The nanobody in this run covers a patch of a bacterial carboxymuconolactone decarboxylase-like protein where loops, carrying both polar and hydrophobic side chains, run alongside helices.

Target: MTNQLTPLPEPWPKDIARLLANYPSSDGYILSLFRTFANSKRFLQKAVPNLLDRDSPLPLRMREIVILRVTANLRCAYEWGVHVAIFANAAKFTPEQIAATTRPAIDETLWAPVEARLIRSIDEICQSAALSPSARAAFEADWRVDQQLEILALCGAYHTVSFVANMAGLPPEDFVAPDIRALAPVRT

Starting nanobody: QVQLVESGGGLVQAGDSLRLACAASGIEYIILTMGWFRQAPGKEREYIARISMFRNKTYYADSVKGRYTISRDNAKNTAYLQMNSLKPEDTANYYCAAKISDGFFPGPEVKRYWGQGTQVTVSS

In silico complex, binder last:
């Protein structure tokens, strides 16, 4: 027997079920990521803040650029796929932009200048936990301090999310279409 | 702003088929379910079909089971209702409904949204 990290199967303990009821559900179905968090009441309660609410200081499109780039850099096909399937249309991404989030080199012809700078900043933050002097200057010129904190918090939260999804080996959710799965970040 | 727009209604003869579509727009958050209600003149609104947007789980009222099929295209935020073997009793105004969350993690509000309806008339 092993202690394999997997989505917590039903039936759930009452206190866990109560906490899970605060997560989005579709006809009783809760995403496998959240059921994986549910293996620890403390983790489920505290480990990943809700940064996807309407009070975010970032526009939806910018938030989703951060999340897609972070999850792509971490080769987290599960969470990358969930965010493409749910938010890419609302964020107004083209198919070319979606594919581009998974590639190491930034094609600046696909992005507004501020967006290309954001992607470069995310890459430096993910790789080095800081920004080079020129990237920092651009970052400070582009973003208010509350937005700077939000970008950093998203980077951090989606590292934790990616670690959990990758370590649990979560397969894509059923609603992530085959064409999205084909674009997903994979190990080369 | 969230909008649900129905299309595909019309006048048909008994035994015919129709396909309704419900396209959602203005979504910044998560659609959890999409479904269809109908209301015939002088009658209460009837919940006839629903589909989960997270997986292929469906519900059908007994009155339409076997004749209606609901499906989804999540990339387009659209649900479809294929209506076969239509009867005069199926004549109604058909309304799309969606449950939509305002967030993805703990604490979201879930609201139900309605379309304006599309008329289906089945002549004998």
């Amino acid at each position: 027997m092993t202690n394999q990290l997997t989505p917590l199967p039903e039936p759930w303990p009452k206190d866990i079920a109560r906490l899970l009821a605060n997560y989005p559900s579709s006809d009783g179905y809760i995403l496998s990521l959240f059921r994986t968090f549910a293996n620890s009441k403390r983790f489920l309660q505290k480990a990943v803040p809700n940064l996807l609410d309407r009070d975010s200081p970032l526009p939806l499109r910018m938030r989703e650029i951060v999340i897609l780039r972070v999850t792509a850099n971490l080769r987290c096909a599960y969470e990358w796929g969930v965010h493409v399937a749910i938010f890419a249309n609302a964020a107004k991404f083209t198919p070319e932009q979606i594919a581009a989030t998974t590639r190491p080199a930034i094609d600046e012809t696909l992005w507004a200048p501020v967006e290309a700078r954001l992607i470069r900043s995310i890459d430096e933050i993910c790789q080095s936990a800081a920004l080079s002097p020129s990237a920092r200057a651009a970052f400070e010129a582009d973003w208010r301090v509350d937005q700077q904190l939000e970008i950093l918090a998203l980077c951090g939260a989606y590292h934790t999310v990616s670690f959990v999804a990758n370590m649990a080996g979560l397969p894509p959710e059923d609603f992530v279409a085959p064409d999205i799965r084909a674009l997903a970040p994979v190990r080369t | 702003q969230v909008q649900l727009v129905e299309s595909g209604g019309g006048l048909v003869q008994a035994g015919d088929s129709l396909r309704l579509a419900c396209a959602a727009s203005g979504i910044e958050y998560i659609i959890l379910t999409m479904g269809w209600f109908r209301q015939a003149p002088g009658k209460e609104r009837e919940y006839i079909a629903r589909i989960s947007m997270f997986r292929n789980k469906t519900y059908y009222a007994d009155s339409v089971k076997g004749r209606y099929t609901i499906s989804r295209d999540n990339a387009k935020n659209t649900a479809y209702l294929q209506m076969n073997s239509l009867k005069p009793e199926d004549t109604a105004n058909y309304y799309c409904a969606a449950k939509i969350s305002d967030g993805f993690f703990p604490g979201p509000e879930v609201k139900r949204y309605w379309g304006q309806g599309t008329q289906v008339t089945v002549s004998s």

The structures and every verdict on binding here come from computation, with no experimental measurements behind them. Numbering is sequential along each chain, rather than by an antibody scheme. Edits are always to the binder, and the residues it touches are the target's. The starting design is the first running best.

What does L32V/F54V/D102F do? Leu32 in CDR1 lies against Pro24 and Ser25, Phe54 in CDR2 spans the Pro24 to Leu31 loop and Phe175, and Asp102 in CDR3 forms a salt bridge with Arg54. The variant ranks far lower. It cannot be placed reliably on the target, perhaps because it gives up hydrophobic bulk and a charge pair together.

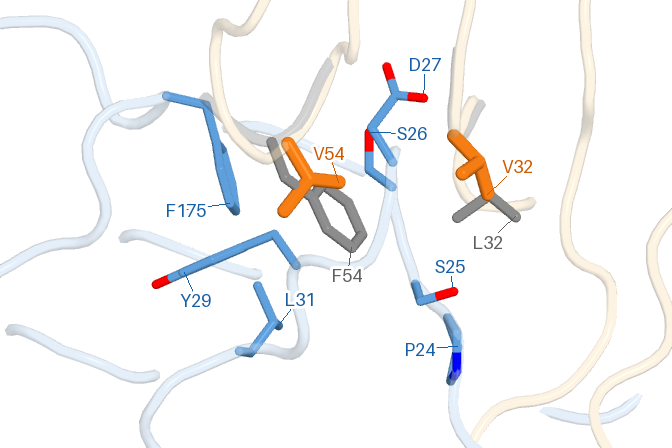
F54V and L32V, laid onto the earlier pose near Pro24, Ser26 and Phe175, with old side chains gray, new ones orange and target residues blue. In every panel, a dashed line is a polar contact in that particular model; the text follows the consensus of the predictions, so the two can differ.

How about F54W/F105G? Phe54 covers that same loop, while Phe105 in CDR3 rests against Tyr23, Phe34, Val48, Asn50 and Leu52. This design ranks higher and becomes the running best. Trp54 keeps its neighbours and adds a backbone hydrogen bond to Ser26, Gly105 only grazes the target, and the binder's Thr33 and Lys57 now reach Asp27. A broader ring and a less crowded CDR3 may let the binder settle differently.

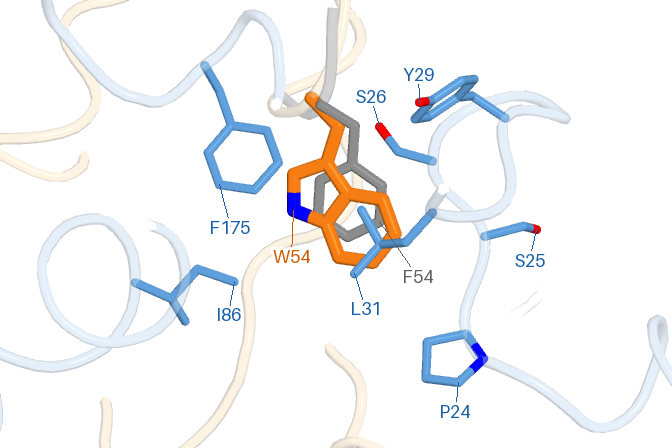
F54W beside the target's Pro24, Ser26, Tyr29, Leu31 and Phe175.

Where does I30T/L32T/G103Y land? Ile30 sits on the helical residues Ile86 and Phe87, Leu32 touches Ser25, and Gly103 skims the surface around Leu52. The trio underperforms in silico. Tyr103 reaches Asp53 and Thr32 keeps the backbone bond to Ser26, but Thr30 hardly meets Ile86, and the binder's Thr33 and Lys57 lose contacts with Asp27. Polar threonine is probably a poor partner for the greasy helix face.

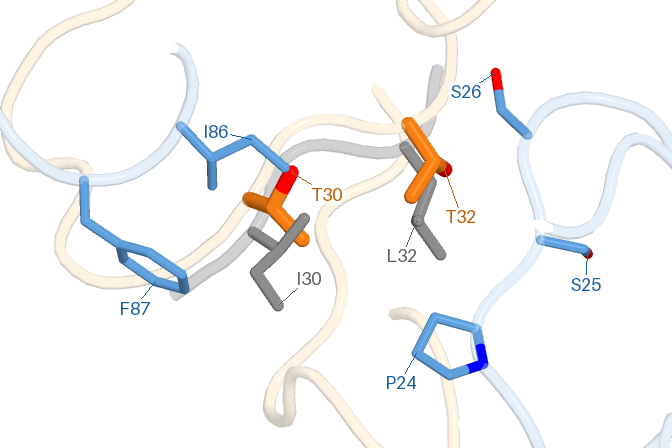
L32T and I30T with the target's Ser25, Ser26, Ile86 and Phe87.

What comes of E28I/L32Y/P106Y? Glu28 leans on Leu60, Leu32 on Ser25, and Pro106 on Tyr23, Val48 and Asn50. The result ranks far below the running best. Tyr106 extends to Leu19 and Tyr32 meets Pro24, but Ile28 finds no lasting partner and the binder's Met53 loses its backbone bond to Ser26. The two added rings may push the loops out of register.

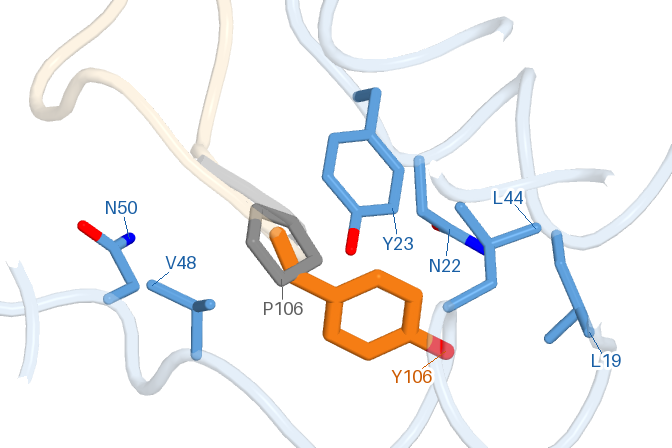
P106Y among the target's Leu19, Asn22, Tyr23 and Asn50.

And T33K/K57Y/P106S? Thr33 touches Asp27, Lys57 holds it through a salt bridge and a hydrogen bond, and Pro106 lies by Tyr23, Val48 and Asn50. This combination ranks lower. Lys33 and Tyr57 both contact Asp27, though neither pairs with its charge, and Ser106 gains a backbone bond to Asn50 while leaving Val48. Weaker polar pairing at Asp27 may contribute, as may the binder's Lys111 coming close to the similarly charged Arg54.

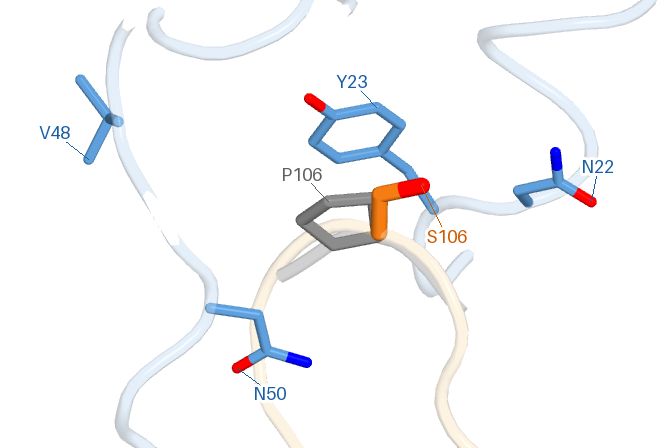
P106S near the target's Tyr23, Val48 and Asn50.

How does CDR3 take F104L/G107D/P108G? Phe104 occupies a hydrophobic pocket lined by Leu31, Phe34, Leu52, Val82, Ile86 and Phe87. Gly107 bonds to Asn22 backbone to backbone, and Pro108 touches Pro24. The variant outperforms the running best in silico and replaces it. Leu104 retains Leu52, Ile86 and Phe87, Asp107 preserves the backbone bond, and Gly108 just brushes Asn22. Fewer contacts hardly explain a gain, though a more flexible loop might.

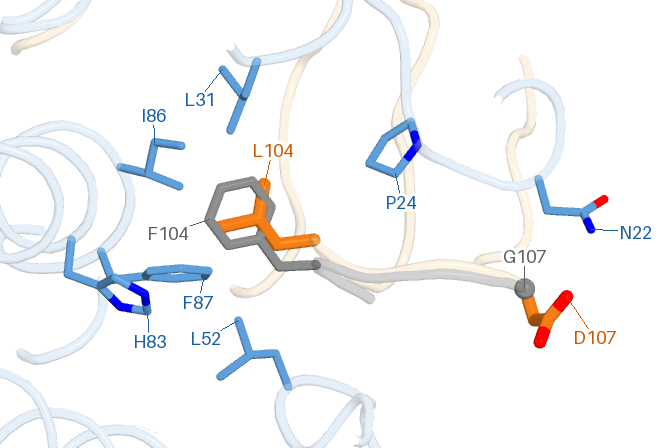
F104L and G107D with the target's Asn22, Leu52, Ile86 and Phe87.

What happens with R55M/D102Y/G103V/P106Q? Arg55 and Asp102 form salt bridges with Asp174 and Arg54 respectively, Gly103 grazes Pro24 and Leu52, and Pro106 sits against Asn22, Tyr23 and Asn50. The design ranks lower. Gln106 bonds to the backbone of Leu44 and Gln45, and Val103 meets Asp53, but Met55 and Tyr102 are uncharged. The new contacts apparently do not repay the lost salt bridges.

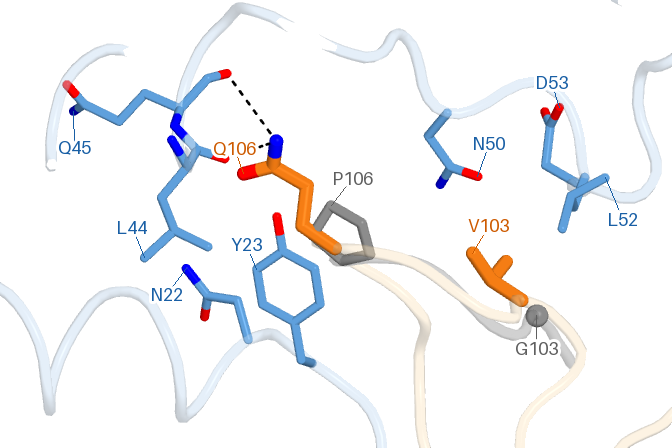
P106Q and G103V near the target's Leu44, Gln45, Asn50 and Asp53.

How does I27P/L32F/R50K/D107V fare? Ile27 brushes Ala90, Leu32 lines Pro24 through Ser26, Arg50 pairs with Asp27, and Asp107 holds the backbone of Asn22. It underperforms by a wide margin in silico. Phe32, Lys50 and Val107 keep the main interactions, yet Pro27 drifts off the target and the binder's Met53 and Trp54 lose their backbone bonds to Ser26. A rigid proline or a bulkier residue 32 could be shifting the loops.

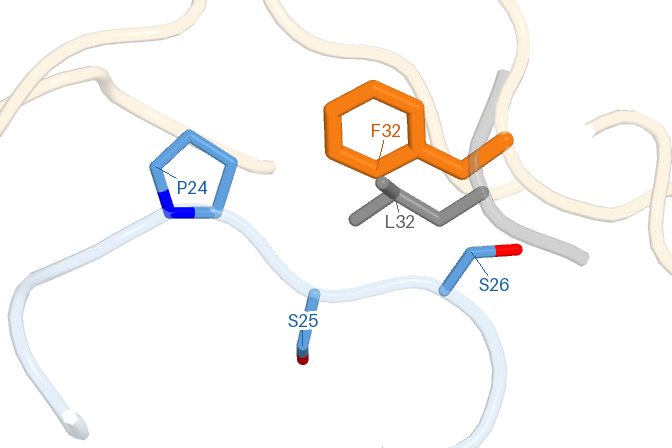
L32F against the target's Pro24, Ser25 and Ser26.

What about Y29G/I30V/K57S/K111E? The binder's Tyr29 rests on Arg54, Ile30 covers Ile86 and Phe87, Lys57 bonds to the backbone of Asp27, and Lys111 has no regular partner. These edits rank higher and are carried forward. Val30 keeps both helix contacts, Ser57 hydrogen-bonds to Asp27, Gly29 skims Phe87, and the binder's Asp102 gains a backbone bond to Asn50. Glu111 only grazes Arg54, but its negative charge plausibly suits that neighbour.

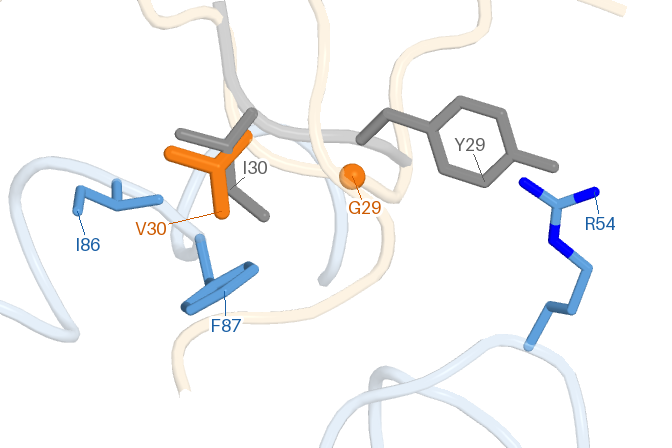
I30V and Y29G near the target's Arg54, Ile86 and Phe87.

What is the effect of S52R/G105A/G108Y? Ser52 in CDR2 hydrogen-bonds to Ser26, while both glycines hover near Asn22 and Asn50. The design ranks much lower. Arg52 bonds to the backbone of Ser26 and Asp27, Ala105 meets Asn50, and Tyr108 spreads over Asn22 to Pro24. Meanwhile the binder's Ser57 and Asp102 lose their bonds to Asp27 and Asn50, which suggests that added bulk disturbs a close fit.

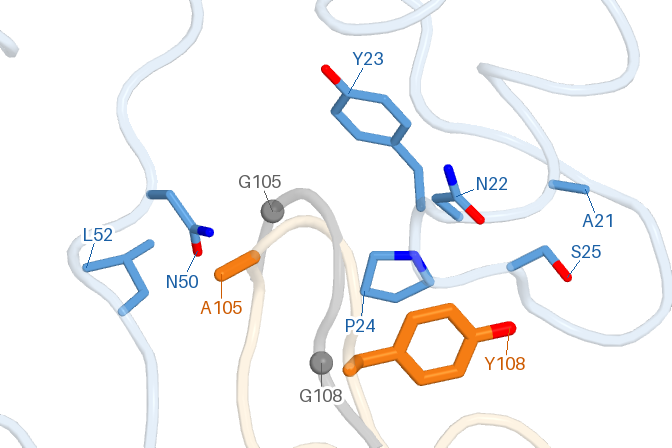
G105A and G108Y near the target's Asn22, Tyr23, Pro24 and Asn50.

What if W54F/L104F restores two starting residues? Trp54 covers the Pro24 to Leu31 loop and Phe175, and Leu104 now touches Leu31, Phe34 and Phe87. The reversion ranks lower. Phe104 contacts more of the pocket, but Phe54 gives up Pro24 and Ser25, and the binder's framework residue Ala75 loses a backbone bond to Asn89. This supports the tryptophan and leucine as a pair, without separating their contributions.

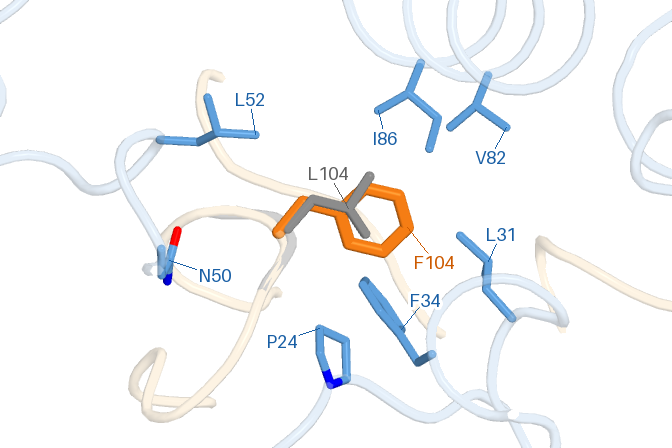
L104F among the target's Leu31, Phe34, Val82 and Ile86.

Where does I27L/V30L/P106A/G108D fall? Ile27 brushes Ala90, Val30 sits on Ile86 and Phe87, Pro106 touches Tyr23, Pro49 and Asn50, and Gly108 skims Asn22 and Asn50. It ranks far lower. Leu27 changes little and Asp108 bonds to Asn50, but Leu30 loses Phe87, Ala106 loses Pro49, and the binder's Glu28 leaves Leu60. Even modest changes of shape seem able to unseat these loops.

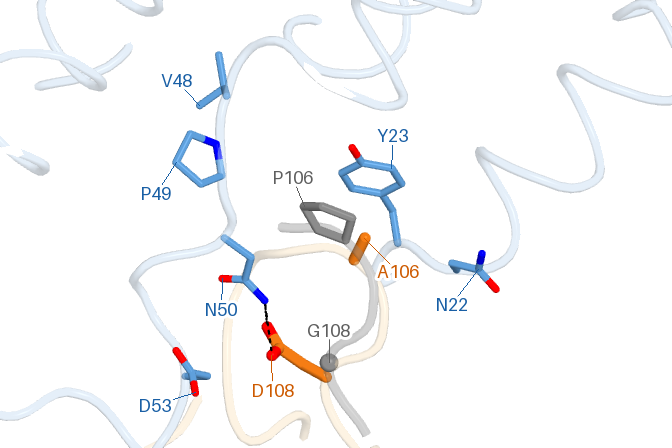
P106A and G108D near the target's Tyr23, Pro49 and Asn50.

How does L104Q/G108R compare? Leu104 lies in the hydrophobic pocket, with Gly108 lightly touching Asn22 and Asn50. The pair underperforms badly in silico. Arg108 bonds to the backbone of Ala21 and Tyr23, while Gln104 trades Leu31, Phe34 and Phe87 for Pro24 and Leu52. A polar amide probably suits the pocket poorly, though losing the glycine may also count.

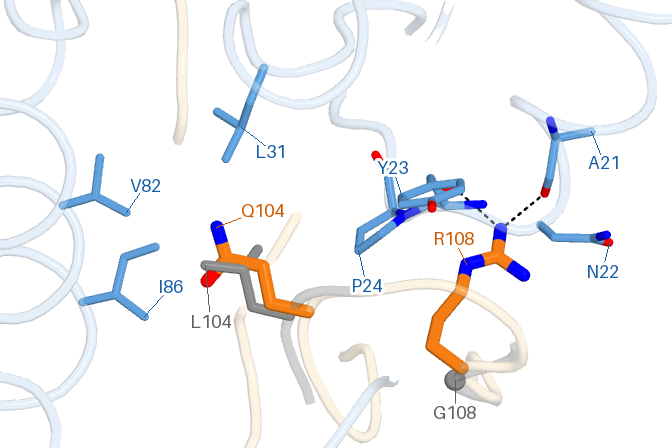
L104Q and G108R with the target's Ala21, Tyr23, Pro24 and Leu31.

What do the lysines of R55K/P106K bring? Arg55 rests on the target's Tyr29, and Pro106 lies against Tyr23, Pro49 and Asn50. The design ranks about level, so the running best stays. Lys55 forms a salt bridge with Asp174, and Lys106 bonds to the backbone of Gln45 but leaves Pro49. The gains and losses may simply cancel.

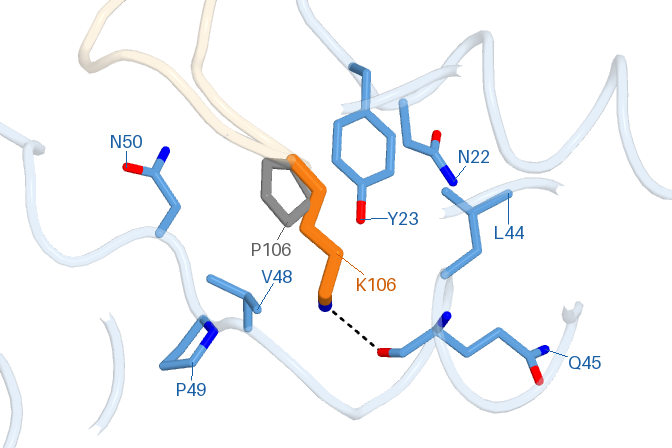
P106K near the target's Tyr23, Gln45, Pro49 and Asn50.

And E28Q/L32R/D107Y? Glu28 touches Leu60, Leu32 lines Pro24 through Ser26, and Asp107 bonds to the backbone of Asn22. This variant ranks lower. Gln28 stays on Leu60, while Arg32 and Tyr107 add hydrogen bonds to Ser25 and Asn22. The contacts do not explain the drop, though the edits make the binder more positive, which may not suit the area around Arg54.

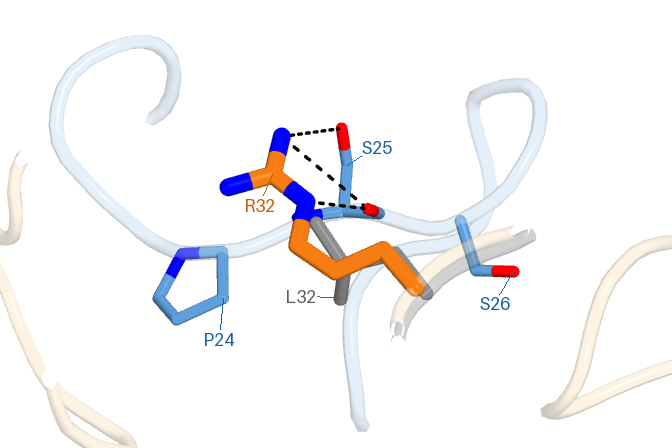
L32R beside the target's Pro24, Ser25 and Ser26.

What does T33H/S52N change? Thr33 sits against Ser26 and Asp27, and Ser52 hydrogen-bonds to Ser26. In silico, the pair underperforms. Asn52 adds a bond to the backbone of Ser26, but His33 scarcely reaches the loop, and the binder's Ser57 loses its bond to Asp27. There is probably little room here for larger side chains.

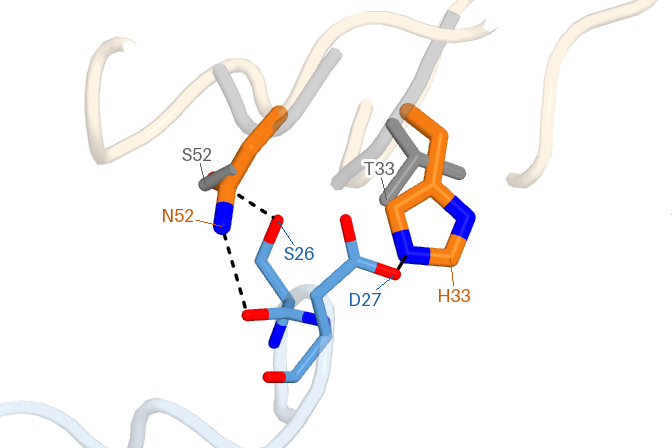
S52N and T33H beside the target's Ser26 and Asp27.

The best design overall combines F54W/F105G, F104L/G107D/P108G and Y29G/I30V/K57S/K111E. It ranks far higher than the start, and its interface is predicted with confidence.

Final nanobody: QVQLVESGGGLVQAGDSLRLACAASGIEGVILTMGWFRQAPGKEREYIARISMWRNSTYYADSVKGRYTISRDNAKNTAYLQMNSLKPEDTANYYCAAKISDGLGPDGEVERYWGQGTQVTVSS

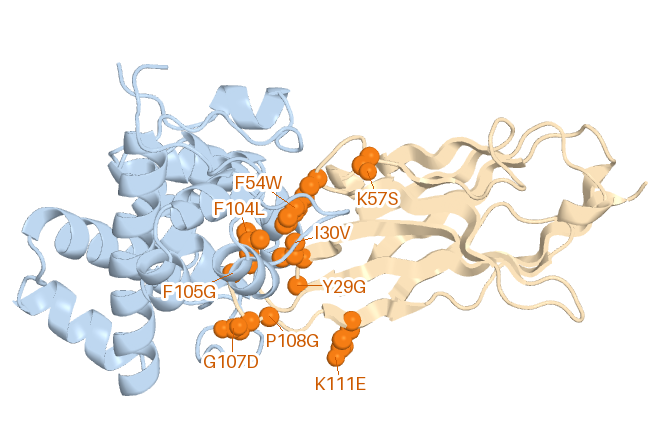
The final complex, with the target pale blue, the binder pale orange and side chains that differ from the start as orange spheres.

So what does this target want? Since edits always came in groups, the lessons for single positions are inferences. Along the target's Pro24 to Leu31 loop, the predictions favor a broad aromatic at binder position 54 and leucine at 32. They also favor small polar residues at binder positions 33, 52 and 57 around Ser26 and Asp27, with the binder's Arg50 supplying a countercharge.

On the hydrophobic surface around the target's Phe34, Ile86 and Phe87, they favor compact aliphatic side chains, the binder's Val30 and Leu104. Elsewhere in CDR3, they favor Asp102 facing the target's Arg54, backbone bonds from Pro106 and Asp107 to the target's Asn50 and Asn22, and glycines at 103, 105 and 108.

The predictions argue against polar residues at binder positions 30 and 104, aromatics in place of Asp102, and larger side chains at 52 or the CDR3 glycines. Extra contacts alone are a poor guide, since several variants gain hydrogen bonds and still rank lower.